# Reading the interface between a minibinder and a four-helix bundle

A proline inside a helix catches the eye, because its ring takes the place of the backbone hydrogen that a helix normally uses. One sits in the site we are looking at, on a four helix bundle protein from Chloroflexota. The structures and binding effects we discuss are all computed, and nothing here is measured.

Here is the target: MAKVRRFEELVCWQKARQLANVVHGLTSHPNFARDYKLRGQIQSAAGSAMHNIAEGGDAGTEAEFVRFLKIARRSCSEVQSQLYLALDLKYITEAELKPAYHLDDEVKRLINGLIADLQNDNQAGHSTKQTRELPASYPTTDHSSDSNETSDH

And here is the starting minibinder, 93 residues long: DREAWRRRAVSVARQLRRAFGREARVGPPEGSGPDSDDFMLSLDPAPVSTVMFDVAALASGPDAEVTFIRDGRIERAPARELLAELERLLAAR

The two are predicted to dock like this:
Amino acid sequence: MAKVRRFEELVCWQKARQLANVVHGLTSHPNFARDYKLRGQIQSAAGSAMHNIAEGGDAGTEAEFVRFLKIARRSCSEVQSQLYLALDLKYITEAELKPAYHLDDEVKRLINGLIADLQNDNQAGHSTKQTRELPASYPTTDHSSDSNETSDH
Amino acid sequence: DREAWRRRAVSVARQLRRAFGREARVGPPEGSGPDSDDFMLSLDPAPVSTVMFDVAALASGPDAEVTFIRDGRIERAPARELLAELERLLAAR
Repeated sequence: MAKVRRFEELVCWQKARQLANVVHGLTSHPNFARDYKLRGQIQSAAGSAMHNIAEGGDAGTEAEFVRFLKIARRSCSEVQSQLYLALDLKYITEAELKPAYHLDDEVKRLINGLIADLQNDNQAGHSTKQTRELPASYPTTDHSSDSNETSDH
Repeated sequence: DREAWRRRAVSVARQLRRAFGREARVGPPEGSGPDSDDFMLSLDPAPVSTVMFDVAALASGPDAEVTFIRDGRIERAPARELLAELERLLAAR
């Protein structure tokens, strides 16, 4: 199983970073920014998703990596719930909610793929082939759920 | 003509999906029926460059405001401007 040398190479981390930036931009809207409690909560949840992926990438064992990834996934769900509250309070529009929500779903999907790869350490050599030709940021062990062979099937 | 615009927008999105969509994308479940044009398409030809938009919003009319993500930022543009950019990207590949 190929290992990622740096957490910055993880696609799920890269997407979680984008999510955190989107959340920061949304919370800068005047009405949203005045709600310091919700702003702090959603920024913290988005940051937690990003930072727990990074922490898991440096954890030293696959079991610890999976544990941090599950925390990150949970934080992604908190962001989605908080986006609905922001919509209901009219801090953001449905047009803004939709892409942010789907970016969050993409982060969750990438996390789930990486968890599955890490938990299938004895998988008879099939599902991880599609990432072998990618840079180190796309490990051959199914870290990315956007593998070429899944898109071909 | 609104229907012609819709067909053009959907056609461009499908071509982009075929050319680039194996990277990352989000939207309705894969294999959504032929009456579904609603999906988010993510174009990520480089690790740090992502454009994510709603095809239905793009297809709703040339003057419709499309809210989309570019490189971690929410951006807004008229559909005609975004579609023209997407057509140039498709032609440049």

That proline is the target's Pro99, and binder Met40 and Ile69 rest against it. The binder lays its strands across the target's helices, while a loop reaches toward target Lys15 and Gln18. Every edit is to the binder, and every variant is built on the running best, initially this starting design.

## p.Asp54Ile

The predicted affinity conferred by p.Asp54Ile trails that of the running best. Asp54, on the binder's third strand, forms a salt bridge with target Lys98. Isoleucine has no charge to offer and finds no lasting partner. The binder shifts and its Glu30 pairs with target Arg109, apparently without repaying the loss. We keep the aspartate.

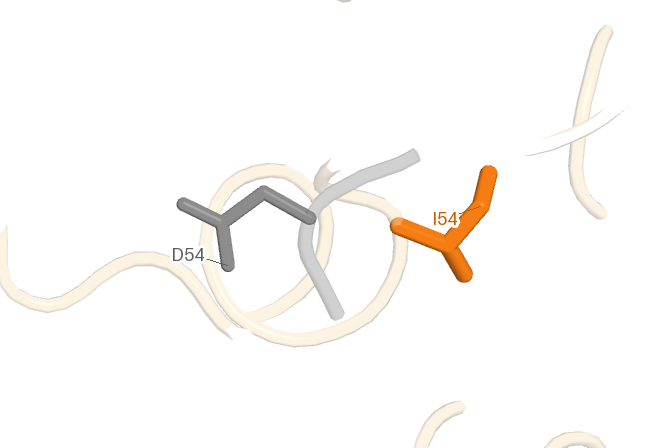
Here is p.Asp54Ile, with the old binder laid onto the new pose, the old side chain gray and the new one orange; target residues, blue in close-ups, are too distant to appear. The close-ups each come from a single predicted structure, whose polar contacts are dashed; only those that persist from model to model count as bonds in the text.

## p.Glu23Phe

Carrying p.Glu23Phe, the binder is expected to bind about as well as the running best. The pose moves, but neither side chain at this loop position holds on to the target, which may be why such different chemistry matters so little. Glu23 stays.

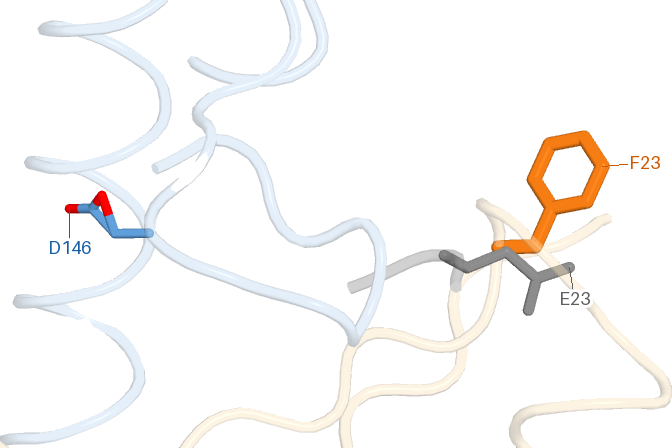
We see p.Glu23Phe with target Asp146.

## p.Val26Leu + p.Met40Gln

Bottom line on p.Val26Leu + p.Met40Gln: poorer predicted binding. Binder Val26, on the first strand, has no regular partner, whereas Met40, on the second, lies against target Pro99 and His102. A polar amide plausibly covers those rings less well than methionine. But the variant cannot be placed reliably, and the leucine may share the blame. We take neither edit.

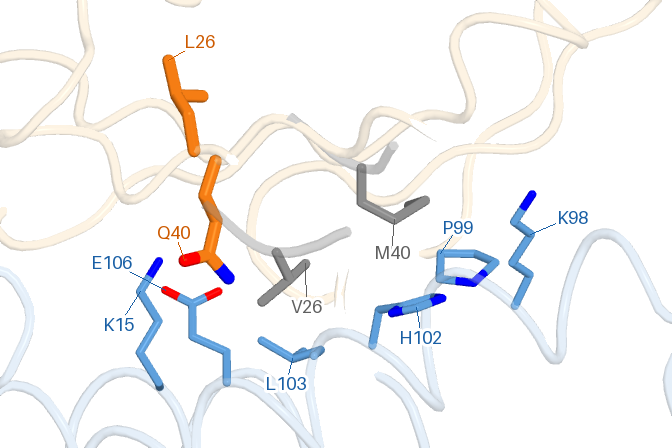
With p.Val26Leu + p.Met40Gln laid onto the earlier pose, the target residues drawn include Lys98, Pro99, His102 and Leu103.

## p.Met52Arg + p.Arg73Leu

The modelled affinity with p.Met52Arg + p.Arg73Leu falls below that of the running best. Binder Met52, on the third strand, nestles against target His102 and Leu103. In a shifted pose, arginine keeps those neighbours, reaches Pro99, hydrogen-bonds to His102 and forms a salt bridge with target Glu106. On the fifth strand, Leu73 gives up a faint touch on target Val22.

Why don't the added contacts help? Perhaps because Arg52 brings a charge onto a partly greasy patch, close to the like charge of target Lys15. We cannot separate the edits here, and both are dropped.

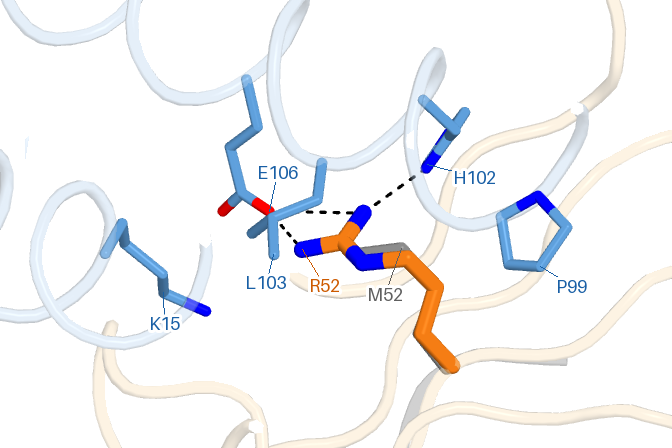
The edit p.Met52Arg appears among target Lys15, Pro99, His102, Leu103 and Glu106.

## p.Ile74Asp

Carrying p.Ile74Asp, the design is predicted to be a far weaker binder than the running best. Ile74, on the binder's fifth strand, makes a hydrophobic contact with target Val22. With aspartate there, no trustworthy arrangement of the complex emerges. This edit comes alone, so we can assign the loss to it, and a likely reason is the cost of stripping water from a carboxylate beside a nonpolar surface. We keep Ile74.

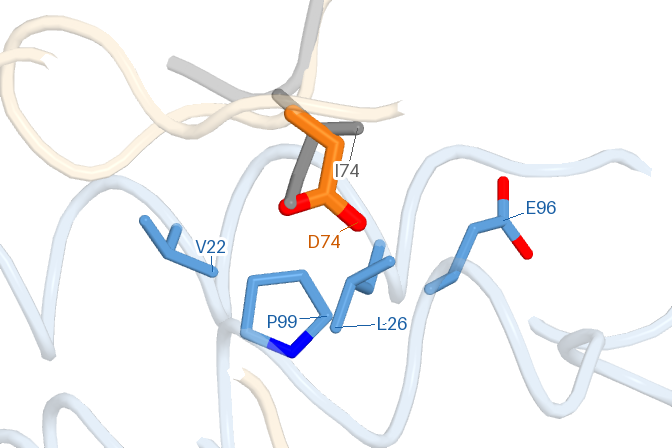
Laid onto the earlier pose, p.Ile74Asp is shown with target Val22, Leu26, Glu96 and Pro99.

## p.Glu23Tyr + p.Met40Gln

Bottom line on p.Glu23Tyr + p.Met40Gln: much poorer computed binding. Binder Glu23 has no lasting contact to lose, but Met40 covers target Pro99 and His102, and the variant's placement is too uncertain to read. Glutamine at 40 now features in two losses, while position 23 tolerates phenylalanine. That points toward the methionine's removal, without isolating it. Neither edit goes forward.

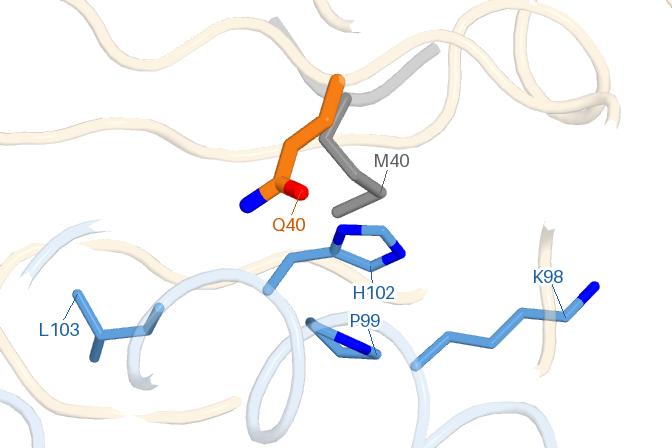
This view shows p.Met40Gln with target Lys98, Pro99, His102 and Leu103.

## p.Arg73Ala

The expected affinity conferred by p.Arg73Ala roughly equals that of the running best. Binder Arg73 only grazes target Val22, and alanine does the same, although the pose shifts. The long, charged side chain therefore seems to add little. Compare its neighbour Ile74, and remember that successive side chains on a strand generally face opposite ways. With nothing gained, Arg73 remains.

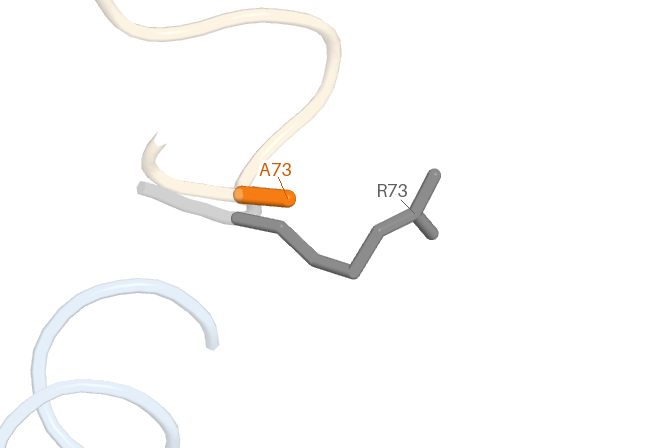
Here is p.Arg73Ala, with no target residue near enough to draw.

## p.Pro47Thr

Carrying p.Pro47Thr, the binder is modelled as weaker than the running best. Neither residue at this loop position engages the target steadily, yet the pose moves and binder Asp44 loses its salt bridge to target Lys15. Proline restricts the backbone, so it may help by holding the loop in a shape that presents Asp44. We retain it.

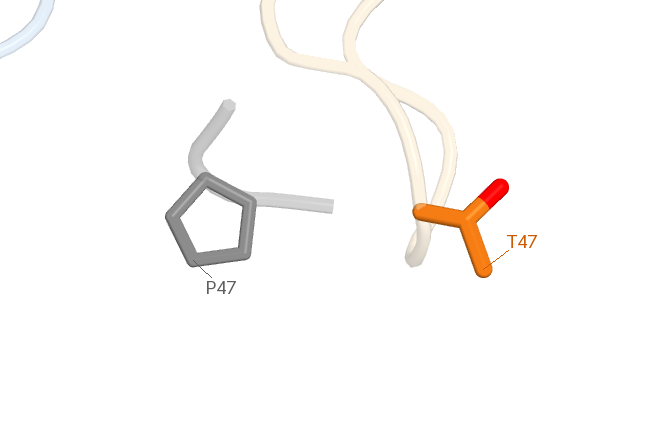
For p.Pro47Thr, the old binder is laid onto the new pose, with no target residue within drawing range.

## p.Asp44Met + p.Arg73Trp

Bottom line on p.Asp44Met + p.Arg73Trp: binding is predicted to suffer. Methionine cannot reproduce the loop's salt bridge with target Lys15, and tryptophan puts a bulky ring where arginine merely brushes target Val22. Either could matter, and without a dependable model of the complex we cannot say what the new side chains do. Both are set aside.

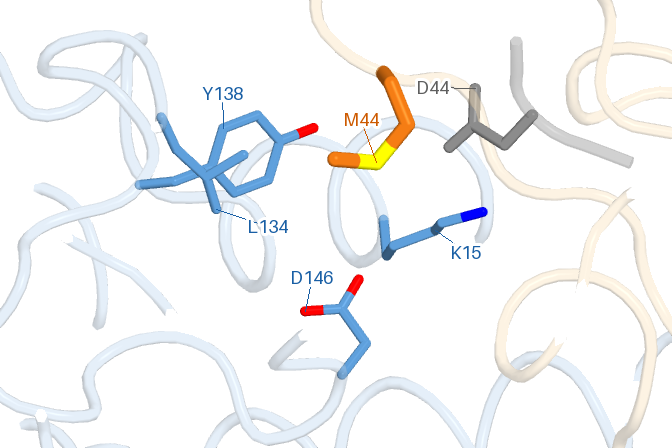
Laid onto the earlier pose, p.Asp44Met appears with target Lys15, Leu134, Tyr138 and Asp146.

## p.Gly72Leu + p.Ile74Glu

The computed affinity with p.Gly72Leu + p.Ile74Glu lags far behind that of the running best. Both original residues meet target Val22: Gly72, in a binder loop, through a hydrogen bond between backbones, and Ile74 through its side chain. The variant finds no convincing position on the target. An acid at 74 echoes the aspartate result, and leucine may also resist a turn that glycine makes easily. We keep neither.

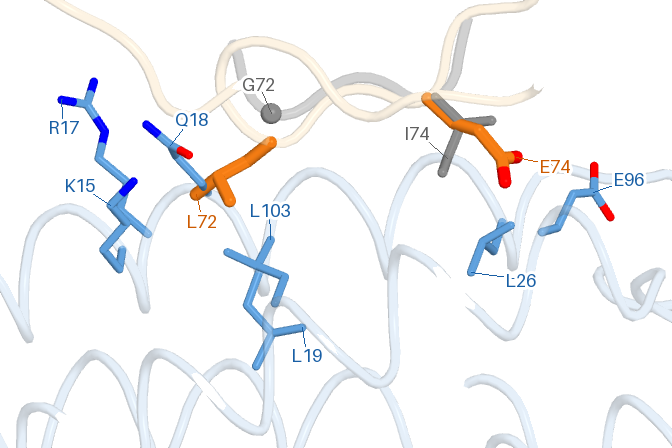
On the earlier pose, p.Gly72Leu + p.Ile74Glu is drawn with target residues including Gln18, Leu19, Leu26 and Glu96.

## p.Arg22Lys + p.Asp54Thr

Carrying p.Arg22Lys + p.Asp54Thr, the binder is expected to hold more weakly than the running best. The binder's own position 22, in a loop, makes no persistent contact before or after. Thr54, however, loses the salt bridge to target Lys98, and in the shifted pose binder Met52 slips off target His102. Both uncharged replacements for Asp54 accompany a loss, suggesting that its charge is useful. The running best stands.

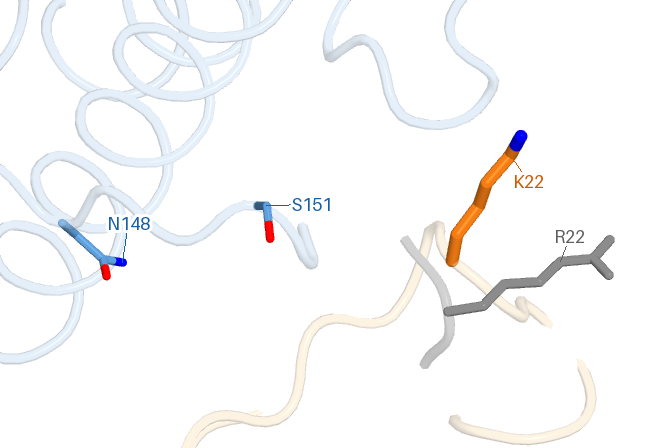
We see p.Arg22Lys with target Asn148 and Ser151.

## p.Arg25Tyr + p.Val48Asn

Bottom line on p.Arg25Tyr + p.Val48Asn: greatly improved predicted binding. On the binder's first strand, Arg25 hardly reaches target Glu106 and Arg109, whereas tyrosine settles against both. Its ring plausibly offers them a broad surface without setting one positive charge beside another. In the loop, position 48 trades a glancing contact with target Gln18 for one with target Leu134.

The pose shifts too, so binder Ser42 hydrogen-bonds to target Glu106 and binder Met52 meets target Pro99. Tyrosine is the more visible explanation, but the credit belongs to the pair. Both enter the running best.

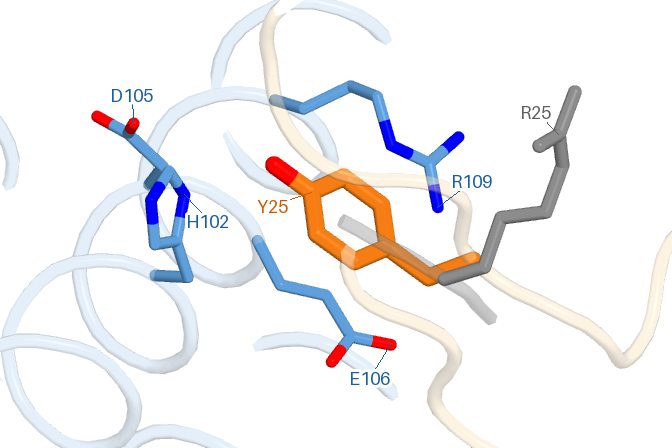
With the old binder laid onto the new pose, p.Arg25Tyr is shown beside target His102, Asp105, Glu106 and Arg109.

## p.Asn48Val + p.Thr50Phe

The predicted affinity conferred by p.Asn48Val + p.Thr50Phe trails that of the running best by a wide margin. Restoring valine removes the loop's light touch on target Leu134. Nearby, binder Thr50 hydrogen-bonds to target Gln18; phenylalanine instead presses against target Lys15, Gln18 and Leu103, while binder Gly72 gains a backbone hydrogen bond to Gln18.

Replacing a small polar partner with a large ring may be costly, but so may losing Asn48. We keep Asn48 and Thr50.

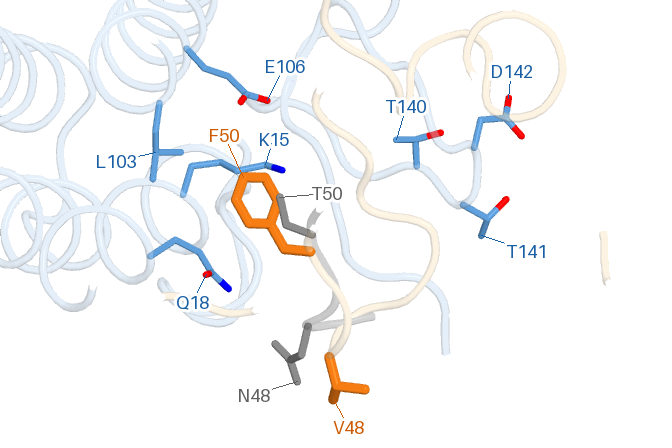
The pair p.Asn48Val + p.Thr50Phe appears with target residues including Lys15, Gln18, Leu103 and Glu106.

## p.Glu30Pro + p.Asp44Thr

Carrying p.Glu30Pro + p.Asp44Thr, the design is predicted to be a stronger binder than the running best. Binder Glu30, in a loop, has no stable partner, while proline fits against target Lys98 and Tyr101. Thr44 keeps hold of target Lys15, with a hydrogen bond replacing the salt bridge.

As the pose adjusts, binder Tyr25 extends over target His102 and Asp105, and binder Asn48 gains a backbone hydrogen bond with target Gln14, though binder Asp54 loses its packing against Lys98. Added surface and a stiffer loop could explain the gain, but neither edit is tested alone. Both go forward.

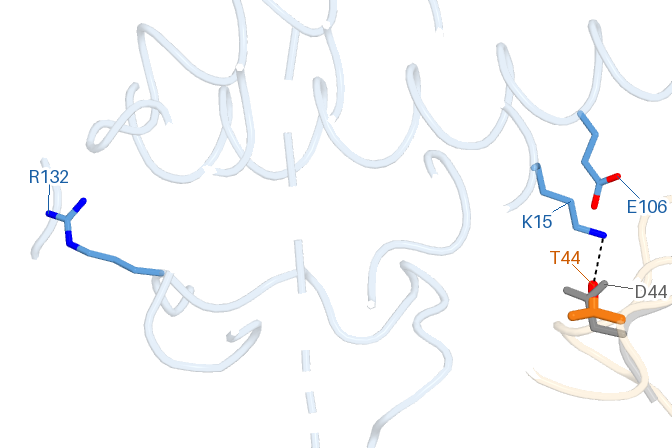
This view shows p.Asp44Thr with target Lys15, Glu106 and Arg132.

## p.Met52Val

Bottom line on p.Met52Val: improved binding in the prediction. Valine touches the same target residues as methionine, namely Pro99, His102 and Leu103, and binder Tyr25 gains a backbone hydrogen bond with His102. Valine suits a strand and has less flexibility to lose, and its smaller size may let the surfaces settle closer. We adopt it.

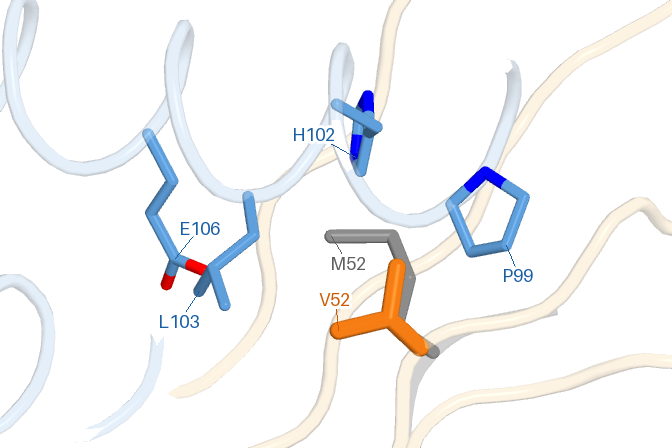
The edit p.Met52Val is shown with target Pro99, His102, Leu103 and Glu106.

## p.Arg25Tyr + p.Glu30Pro + p.Asp44Thr + p.Val48Asn + p.Met52Val

Together, these edits give the best design of the series, with a confidently modelled interface and predicted binding far better than that of the start.

Here is its sequence: DREAWRRRAVSVARQLRRAFGREAYVGPPPGSGPDSDDFMLSLTPAPNSTVVFDVAALASGPDAEVTFIRDGRIERAPARELLAELERLLAAR

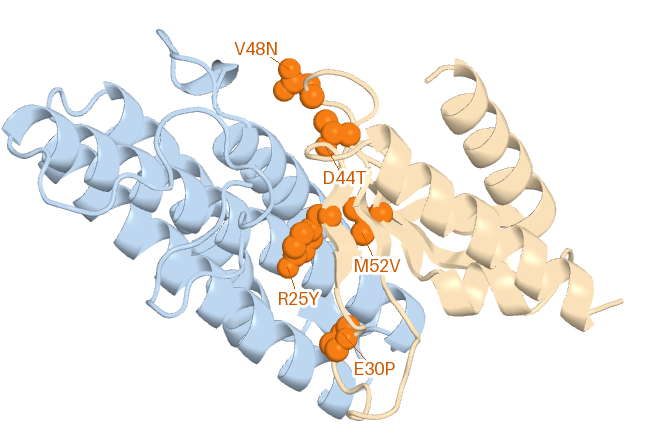
The whole final complex shows the target in pale blue, the binder in pale orange, and side chains that differ from the start as orange spheres.

So what does this target want? At the centre, the predictions favor nonpolar side chains: binder Met40, a compact Val52 and Ile69 around target Pro99, His102 and Leu103, with binder Ile74 on target Val22 and Leu26. Ile69 is never varied, so its case rests on contacts alone. The favored design extends this surface with an aromatic Tyr25 along the target helix from His102 to Arg109, and with Pro30 against target Lys98 and Tyr101.

Around the rim, they favor matched polar partners: an acid at binder position 54 for target Lys98, and small hydrogen-bonding residues at 44, 48 and 50 for target Gln14, Lys15 and Gln18. Binder Pro47 and Gly72 seem worth keeping for their backbones, while positions 23 and 73 show some latitude.

Above all, the predictions argue against an acid at binder position 74. Less certainly, because these edits come in pairs, they also argue against glutamine at 40, arginine at 52 and a bulky ring at 50.